Q: The target is the bacterial probable endolytic peptidoglycan transglycosylase RlpA: MIRLLLLPLLLSAPVVAESRLLRVVDGAASWYGPGFYGRRTASGETLRQGTMTAAHRTLPFGTRVRVTNLTNGKTVVVRINDRGPHRQHRVIDLAQGAATELKMISDGEVPVRLEVLP

The starting design is a nanobody: EVQLLESGGGEVQPGGSLRLSCAASGFTISSANMHWYRQAPGKQREWVSTIYKGGSTYYASSVKGRFTISRDNAKNTLYLQMSSLRAEDTAVYYCAKDKTDWGSGGDALYWGQGTLVTVKP

Computed backbone of the complex, before any changes:
């Protein structure tokens, strides 16, 4: 009995043919981290330096969001694991790792575009 | 000590114009993100406009095309030029500055005392 060992090609082509309405939101982003490391986020995860996560008021935890810093065109993908911001025109607060990638640490707040990913 | 002193409010007819000023002291205005907010009677305070350190400007949809935020760095002063004013623009207008302690658990603002704008019927 000869078994042919076929390794399945682990190639999942992105399902970009499925038509979905992506939510795009413009607003302000800020960042947080120092003073919060070691605490649990609203999802129950421990906040650690360098994570690519963010706080959003309403998006389900685990949602992936592409964030573009509109002052410099830099982009990062974050995972929602926390709640906030609670005031003003801010639409997202980024963990420090994501804010570092966006070159926004010294700016504090920047205008952003959010693209909710499937 | 950060201080923000608004002026230029008053009564105006619909379709009219006003320029609000916010004299800043205790910091260099061009080194900060600066905002205008407003609060109408019985309403929550709402964001109107922002000018970022780098000079880019953003506006709430309700005022876009009618209001212009600007600053004069030599006078250390923030402005809001308001035109085509409507009754719904009646509010106390506040100047605000971002705090510099980013990441330490604060997204707090320094606030001015406000200046009243009344758009007459």
């Amino acid at each position: 009995m000869i078994r042919l060992l076929l390794l399945p090609l682990l190639l999942s082509a992105p399902v970009v043919a499925e038509s979905r309405l992506l939510r795009v939101v413009d607003g302000a982003a800020s960042w947080y981290g120092p003073g919060f490391y070691g605490r649990r986020t609203a999802s129950g995860e421990t906040l650690r330096q360098g994570t690519m996560t963010a706080a959003h008021r309403t998006l389900p935890f685990g949602t992936r969001v592409r964030v573009t810093n509109l002052t410099n065109g830099k982009t990062v993908v974050v995972r929602i694991n926390d709640r906030g911001p609670h005031r003003q025109h801010r639409v997202i607060d980024l963990a420090q790792g994501a804010a570092t990638e966006l070159k926004m640490i010294s700016d504090g707040e920047v205008p952003v575009r959010l693209e909710v990913l499937p | 000590e950060v201080q923000l002193l608004e002026s230029g409010g008053g009564e105006v007819q619909p379709g009219g114009s006003l320029r609000l000023s916010c004299a800043a002291s205790g910091f260099t205005i061009s080194s900060a993100n600066m905002h205008w907010y407003r609060q109408a009677p019985g309403k929550q305070r709402e964001w109107v406009s922002t000018i970022y350190k780098g000079g880019s400007t953003y506006y709430a949809s309700s005022v876009k095309g009618r209001f212009t935020i600007s600053r004069d760095n030599a006078k250390n002063t923030l402005y809001l030029q308001m035109s085509s004013l409507r009754a719904e623009d009646t509010a106390v207008y506040y100047c605000a500055k971002d705090k510099t302690d980013w990441g330490s658990g604060g997204d707090a603002l320094y606030w001015g005392q406000g200046t009243l704008v009344t758009v007459k019927p």

How does it sit?

A: With each chain numbered sequentially, binder Tyr52 lies against target Glu109, Val110 and Pro111, while binder Asn33 and Lys53 hydrogen-bond to nearby target backbone. Framework Trp47 rests on target His89, and CDR3 reaches target Trp31, Gly33 and Arg90. All structures and outcomes here are computed, not measured in an assay.

Q: Binder Tyr52 also hydrogen-bonds to target Glu109. Which way does Tyr52Phe shift affinity?

A: Sharply downward, in the prediction, and no reliable pose emerges. Phenylalanine lacks only the hydroxyl, which suggests that this group helps position the binder.

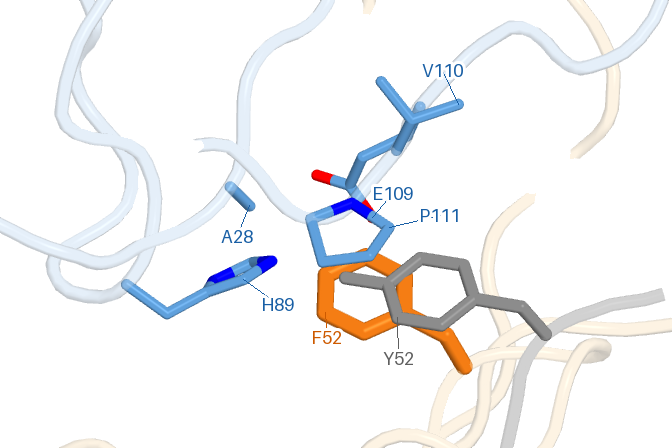
Tyr52Phe, with the old side chain gray, the new one orange, and target residues including Glu109 and Pro111 blue. Here and below, any dashes link polar atoms that lie close in one sampled model; only those that persist from model to model count as bonds in the text.

Q: Binder Asn33 bonds to the backbone of target Asp107 and Glu109, and binder Asp98 sits near that glutamate's like charge. Is Asn33His+Asp98Tyr a gain, a loss or neutral?

A: A large predicted loss, with no dependable pose. Either bulkier side chain might fit poorly, but their effects cannot be separated.

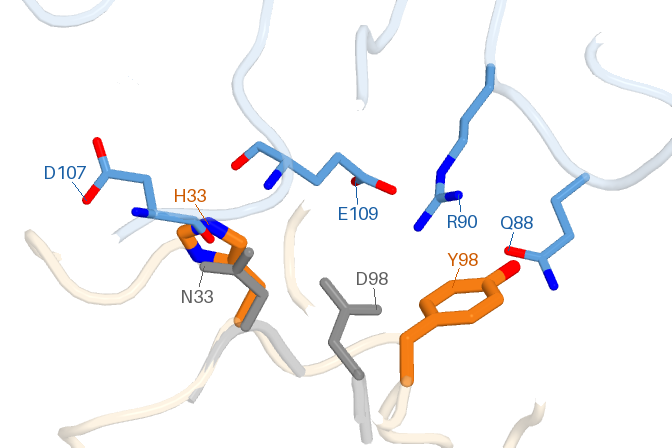
Asn33His+Asp98Tyr laid onto the earlier pose, near target Arg90, Asp107 and Glu109.

Q: Binder His35 grazes target His89 and Glu109, while binder Tyr58 rests on target Pro111. Does His35Asp+Tyr58His bind more tightly or more loosely?

A: Neither; it is expected to bind about as well, so the starting design stays. The pose shifts, with His58 against target Gly27 and Ala28, and Asp35 near target Glu109. Target Arg90 trades its salt bridge from binder Asp107 to Asp98, so gains and losses may cancel.

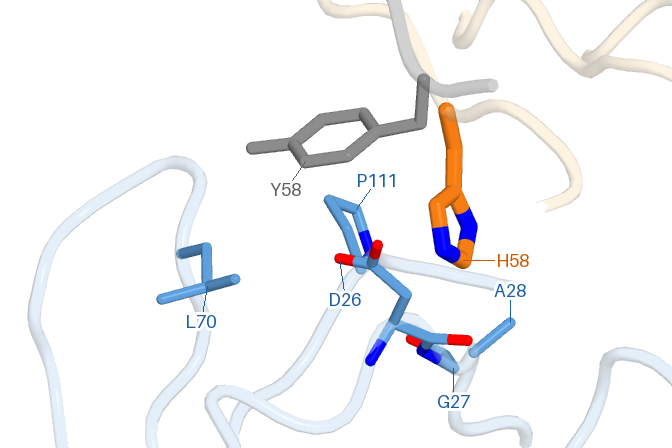
Tyr58His near target Gly27, Ala28 and Pro111.

Q: In CDR3, Gly105 only brushes target Phe36. Does Tyr58Ala+Gly105Arg, which also removes the ring on target Pro111, reduce binding?

A: No, predicted binding increases, and this becomes the working design. Ala58 makes no lasting contact. Arg105 lies against target Tyr32 and Phe36, forms salt bridges with Asp82 and Asp93, and bonds to the backbone of Arg83. A long cation seems suited to this aromatic, acidic site, though this pair alone cannot assign credit.

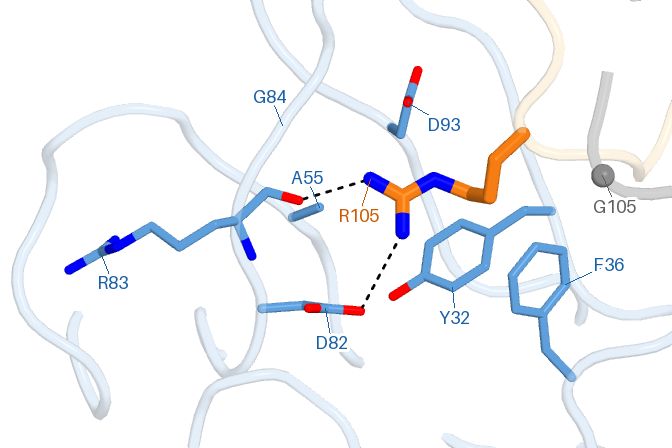
Gly105Arg among target Tyr32, Phe36, Asp82 and Asp93.

Q: Binder Gly103 shares a backbone hydrogen bond with target Gly33. Does Gly103Phe+Arg105Ile, which also replaces the bridging arginine, tighten or loosen the modelled complex?

A: It loosens it. Phe103 meets target Pro34 and Phe36, and binder Ile105 touches only Phe36. The added hydrophobic contact probably cannot repay the lost salt bridges and backbone bonds.

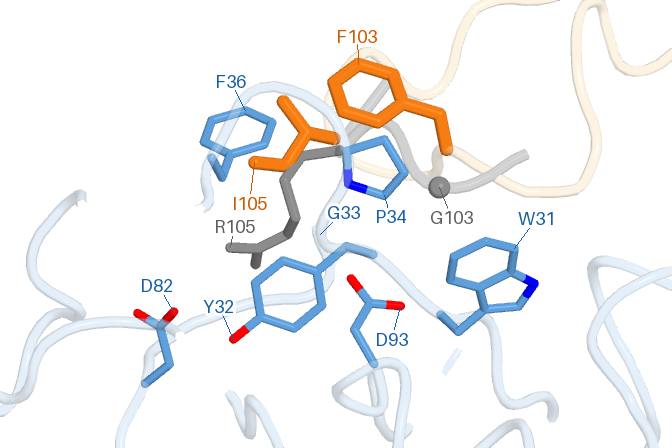
Gly103Phe+Arg105Ile near target Gly33, Pro34 and Phe36.

Q: How does Arg105Tyr, at that same aromatic, acidic site, compare with the working design?

A: It probably underperforms. Tyr105 contacts target Tyr32, Phe36 and His86 and hydrogen-bonds to Asp82. A neutral ring forms no salt bridges, however, which points to the value of charge here.

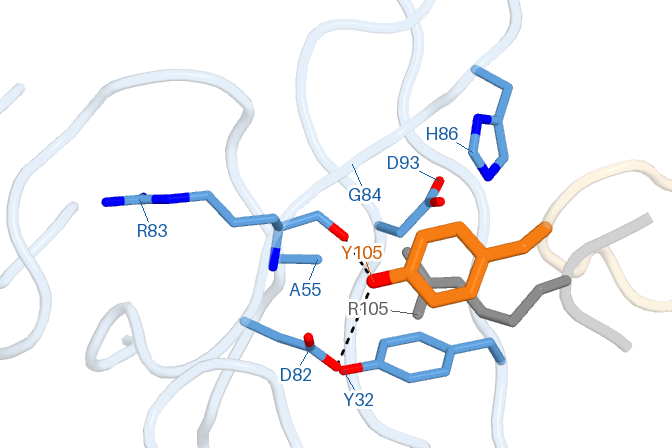
Arg105Tyr among target Tyr32, Asp82, His86 and Asp93.

Q: In CDR3, Trp102 leans on target Trp31, Asp107 and Gly108. Which way does Trp102Gly move affinity?

A: Upward, the prediction says, and the replacement is kept. Gly102 hardly reaches the target, but its neighbour Gly103 gains a backbone hydrogen bond with target Trp31. Less bulk and more flexibility may let the two backbones pair.

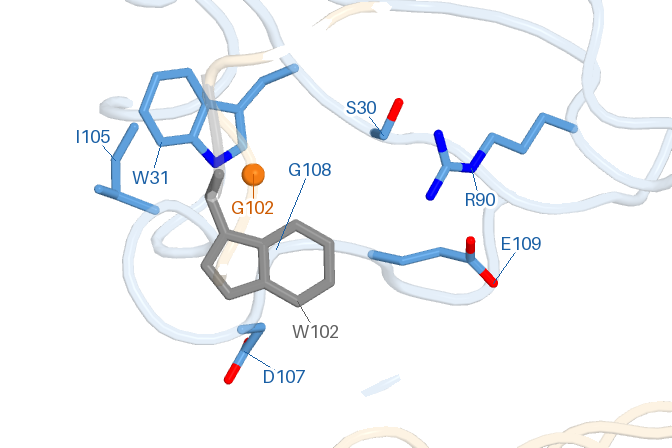
Trp102Gly near target Trp31, Asp107 and Gly108.

Q: Binder Lys53 bonds to the backbone of target Ser106 and touches target Asp107. Binder Asp101 has a backbone hydrogen bond with target Trp31 and touches Ser106. Is Lys53His+Asp101Tyr a gain, a loss or neutral?

A: A predicted loss. His53 bonds to target Asp107 and Tyr101 rests on target Gly108, but the bonds to Ser106 and Trp31 disappear, including binder Gly103's. That may be the cost, with neither replacement singled out.

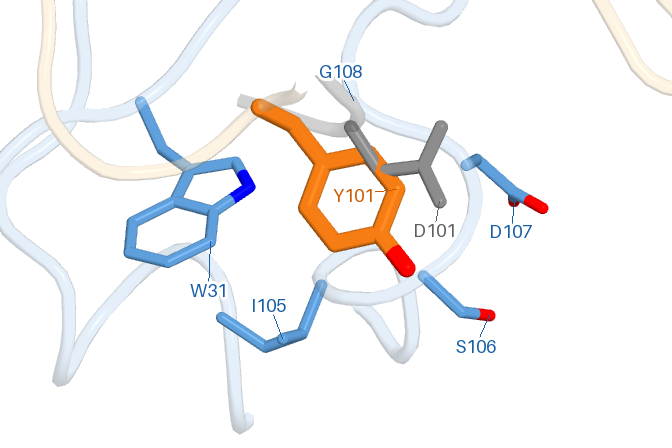
Asp101Tyr near target Trp31, Ser106 and Gly108.

Q: The binder's own Asp107 now just skims target Arg87. Does Asp107Gln bind more tightly or more loosely?

A: More loosely, as modelled. Gln107 makes the same faint contact, which explains little. Binder Gly103 loses its bond to target Trp31, so the effect may be indirect.

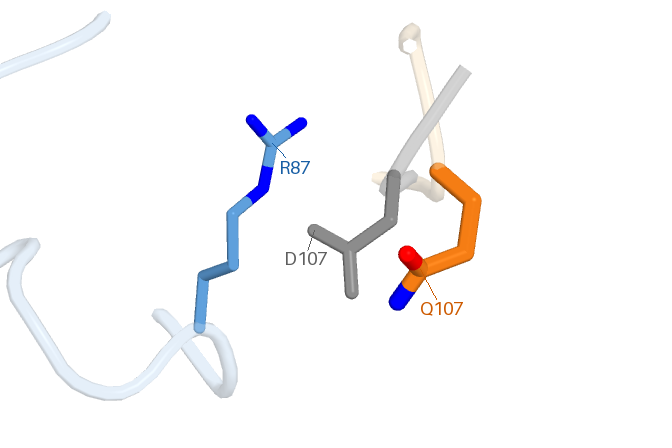
Asp107Gln beside target Arg87.

Q: Binder Asp98 forms a salt bridge with target Arg87, near Glu109, and binder Gly106 grazes target Arg87 and Arg90. Does Asp98Glu+Gly106Asp reduce binding?

A: No, computed binding improves, and both replacements join the working design. Glu98, still near Glu109, bridges both arginines, while Asp106 holds no steady contact. Glutamate's longer reach is a plausible reason, though Asp106 may contribute.

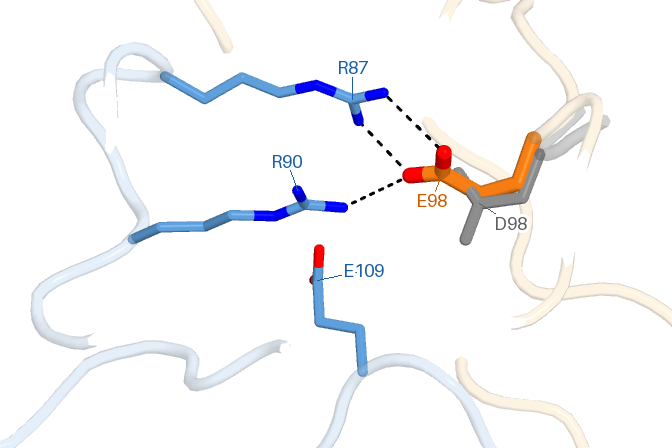
Asp98Glu with target Arg87, Arg90 and Glu109.

Q: Binder Tyr52 still bonds to target Glu109, and binder Gly102 lightly touches target Trp31 and Gly108. Does Tyr52Met+Gly102Ile tighten or loosen the modelled complex?

A: It loosens it greatly. Met52 lies along target Ala28 and Glu109 through Pro111, and Ile102 meets target Trp31. The tyrosine's hydrogen bond and binder Gly103's backbone bond both vanish, and packing apparently cannot replace them.

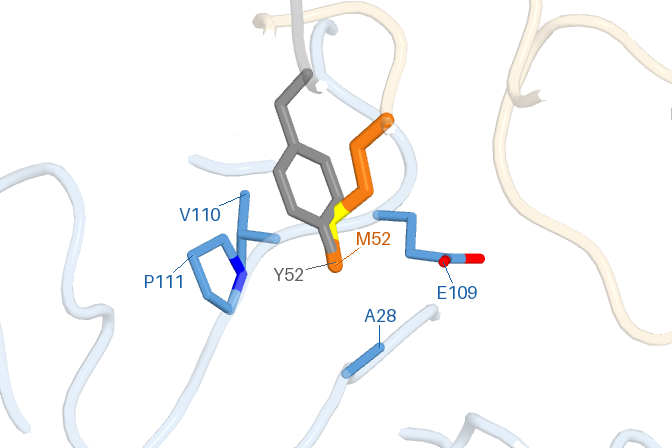
Tyr52Met against target Ala28, Glu109, Val110 and Pro111.

Q: Binder Arg105 bridges target Asp82 and Asp93. How does Arg105Met compare with the working design?

A: It is predicted to fall far short. Met105 keeps only the contact with target Tyr32, suggesting that length without charge is not enough.

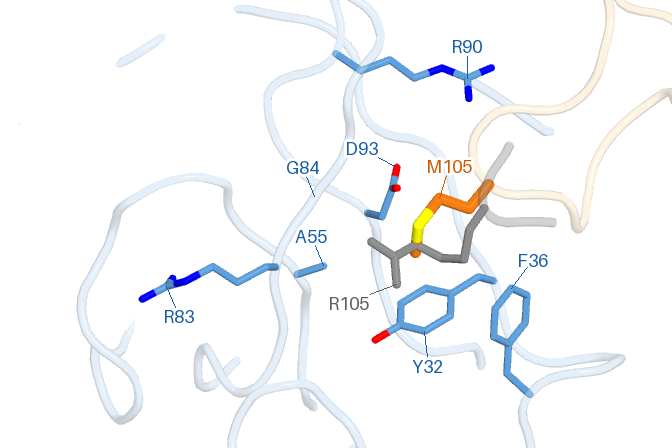
Arg105Met near target Tyr32, Phe36 and Asp93.

Q: Tyr52Lys puts a positive side chain in place of the ring on target Glu109, Val110 and Pro111. Which way does affinity go?

A: Steeply downward, by prediction, with no trustworthy pose. Although its charge complements the glutamate, flexible lysine probably cannot mimic a flat ring with a fixed hydroxyl.

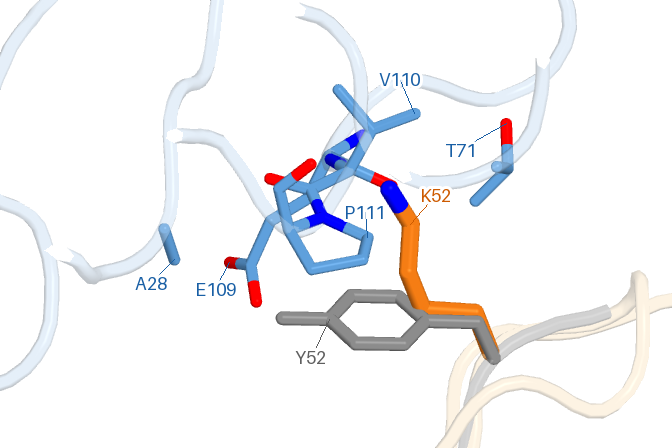
Tyr52Lys laid onto the earlier pose, near target Glu109, Val110 and Pro111.

Q: Binder Gly102 scarcely contacts target Trp31 and Gly108. Is Gly102Leu a gain, a loss or neutral?

A: A computed loss. Leu102 touches target Trp31 and Ser106, but binder Gly103's bond to Trp31 goes. It is also absent with tryptophan or isoleucine here, so bulk likely keeps the backbones apart.

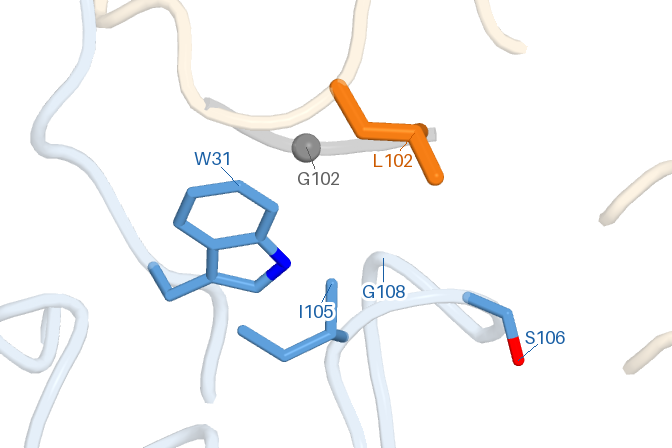
Gly102Leu near target Trp31 and Ser106.

Q: Binder Glu98 pairs with target Arg87 and Arg90, and binder Arg105 with target Asp82 and Asp93. Does Glu98Ser+Arg105Gly bind more tightly or more loosely?

A: Far more loosely, in the prediction. Ser98 hydrogen-bonds to target Arg87 and Glu109, Gly105 makes only glancing contacts, and binder Tyr52 loses its hydrogen bond. Removing both sets of salt bridges is the likely cause.

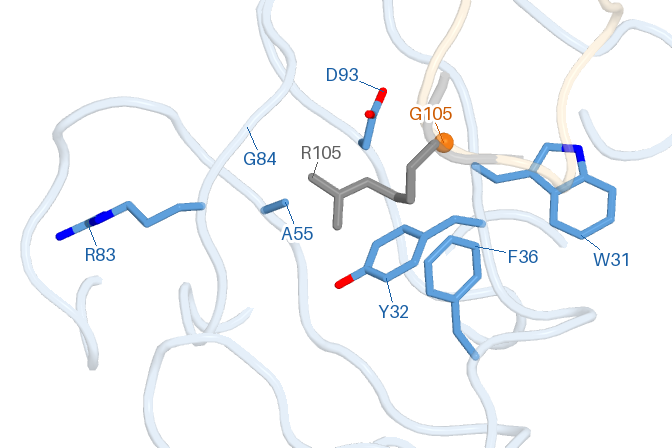
Arg105Gly near target Trp31, Tyr32 and Asp93.

Q: Binder His35 brushes target Arg87, His89 and Glu109, the last being binder Tyr52's hydrogen-bond partner. Does His35Asn+Tyr52Met reduce binding?

A: Yes, predicted binding falls. Asn35 grazes target His89, and Met52 keeps the packing without the hydrogen bond. This again fits a role for the hydroxyl, though Asn35's share is unknown.

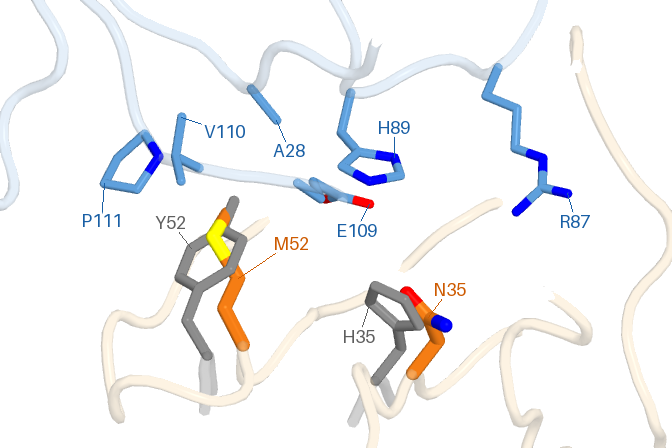
His35Asn+Tyr52Met near target His89, Glu109 and Pro111.

Q: Tyr52Thr+Arg105Gly shortens the side chains that meet target Glu109 and target Asp82 and Asp93. How does it compare with the working design?

A: It is expected to do far worse, and its pose is uncertain. Presumably neither small residue reaches the former partners.

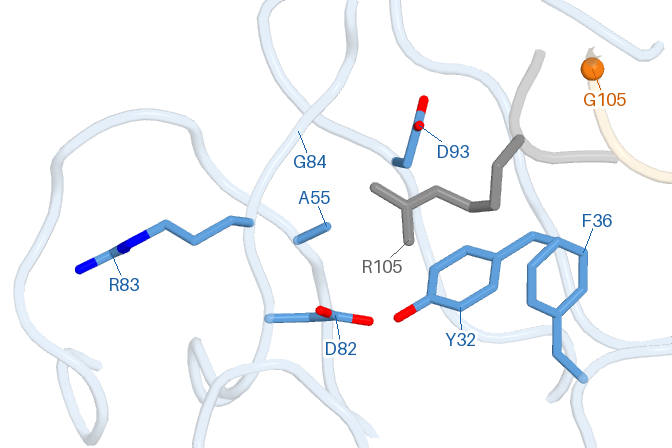
Arg105Gly, with the variant laid onto the earlier pose, near target Tyr32, Asp82 and Asp93.

Q: Which design comes out best?

A: The one carrying Tyr58Ala+Asp98Glu+Trp102Gly+Gly105Arg+Gly106Asp, predicted to be far better than the start, with a confidently modelled interface: EVQLLESGGGEVQPGGSLRLSCAASGFTISSANMHWYRQAPGKQREWVSTIYKGGSTAYASSVKGRFTISRDNAKNTLYLQMSSLRAEDTAVYYCAKEKTDGGSRDDALYWGQGTLVTVKP

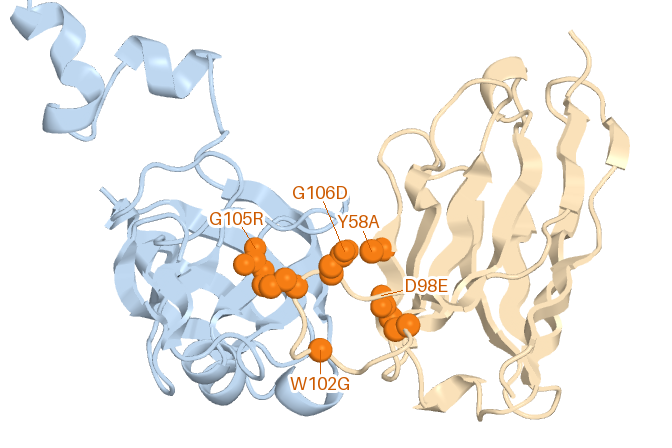
The whole final complex, with the target pale blue, the binder pale orange, and side chains that differ from the start as orange spheres.

Q: What does this target want from a binder?

A: The predictions favor tyrosine at binder position 52, offering a ring to target Val110 and Pro111 and a hydroxyl to Glu109. They favor arginine at binder 105, lying along target Tyr32 and Phe36 to reach Asp82 and Asp93, and glycine at binder 102, which seems to let Gly103 pair with the backbone of target Trp31.

Facing target Arg87 and Arg90, they favor the binder acids Glu98 and Asp107, although Glu98's benefit is never separated from Asp106's. They disfavor bulk at binder 102, uncharged residues at 105, and trading hydrogen bonds or salt bridges for extra hydrophobic contact.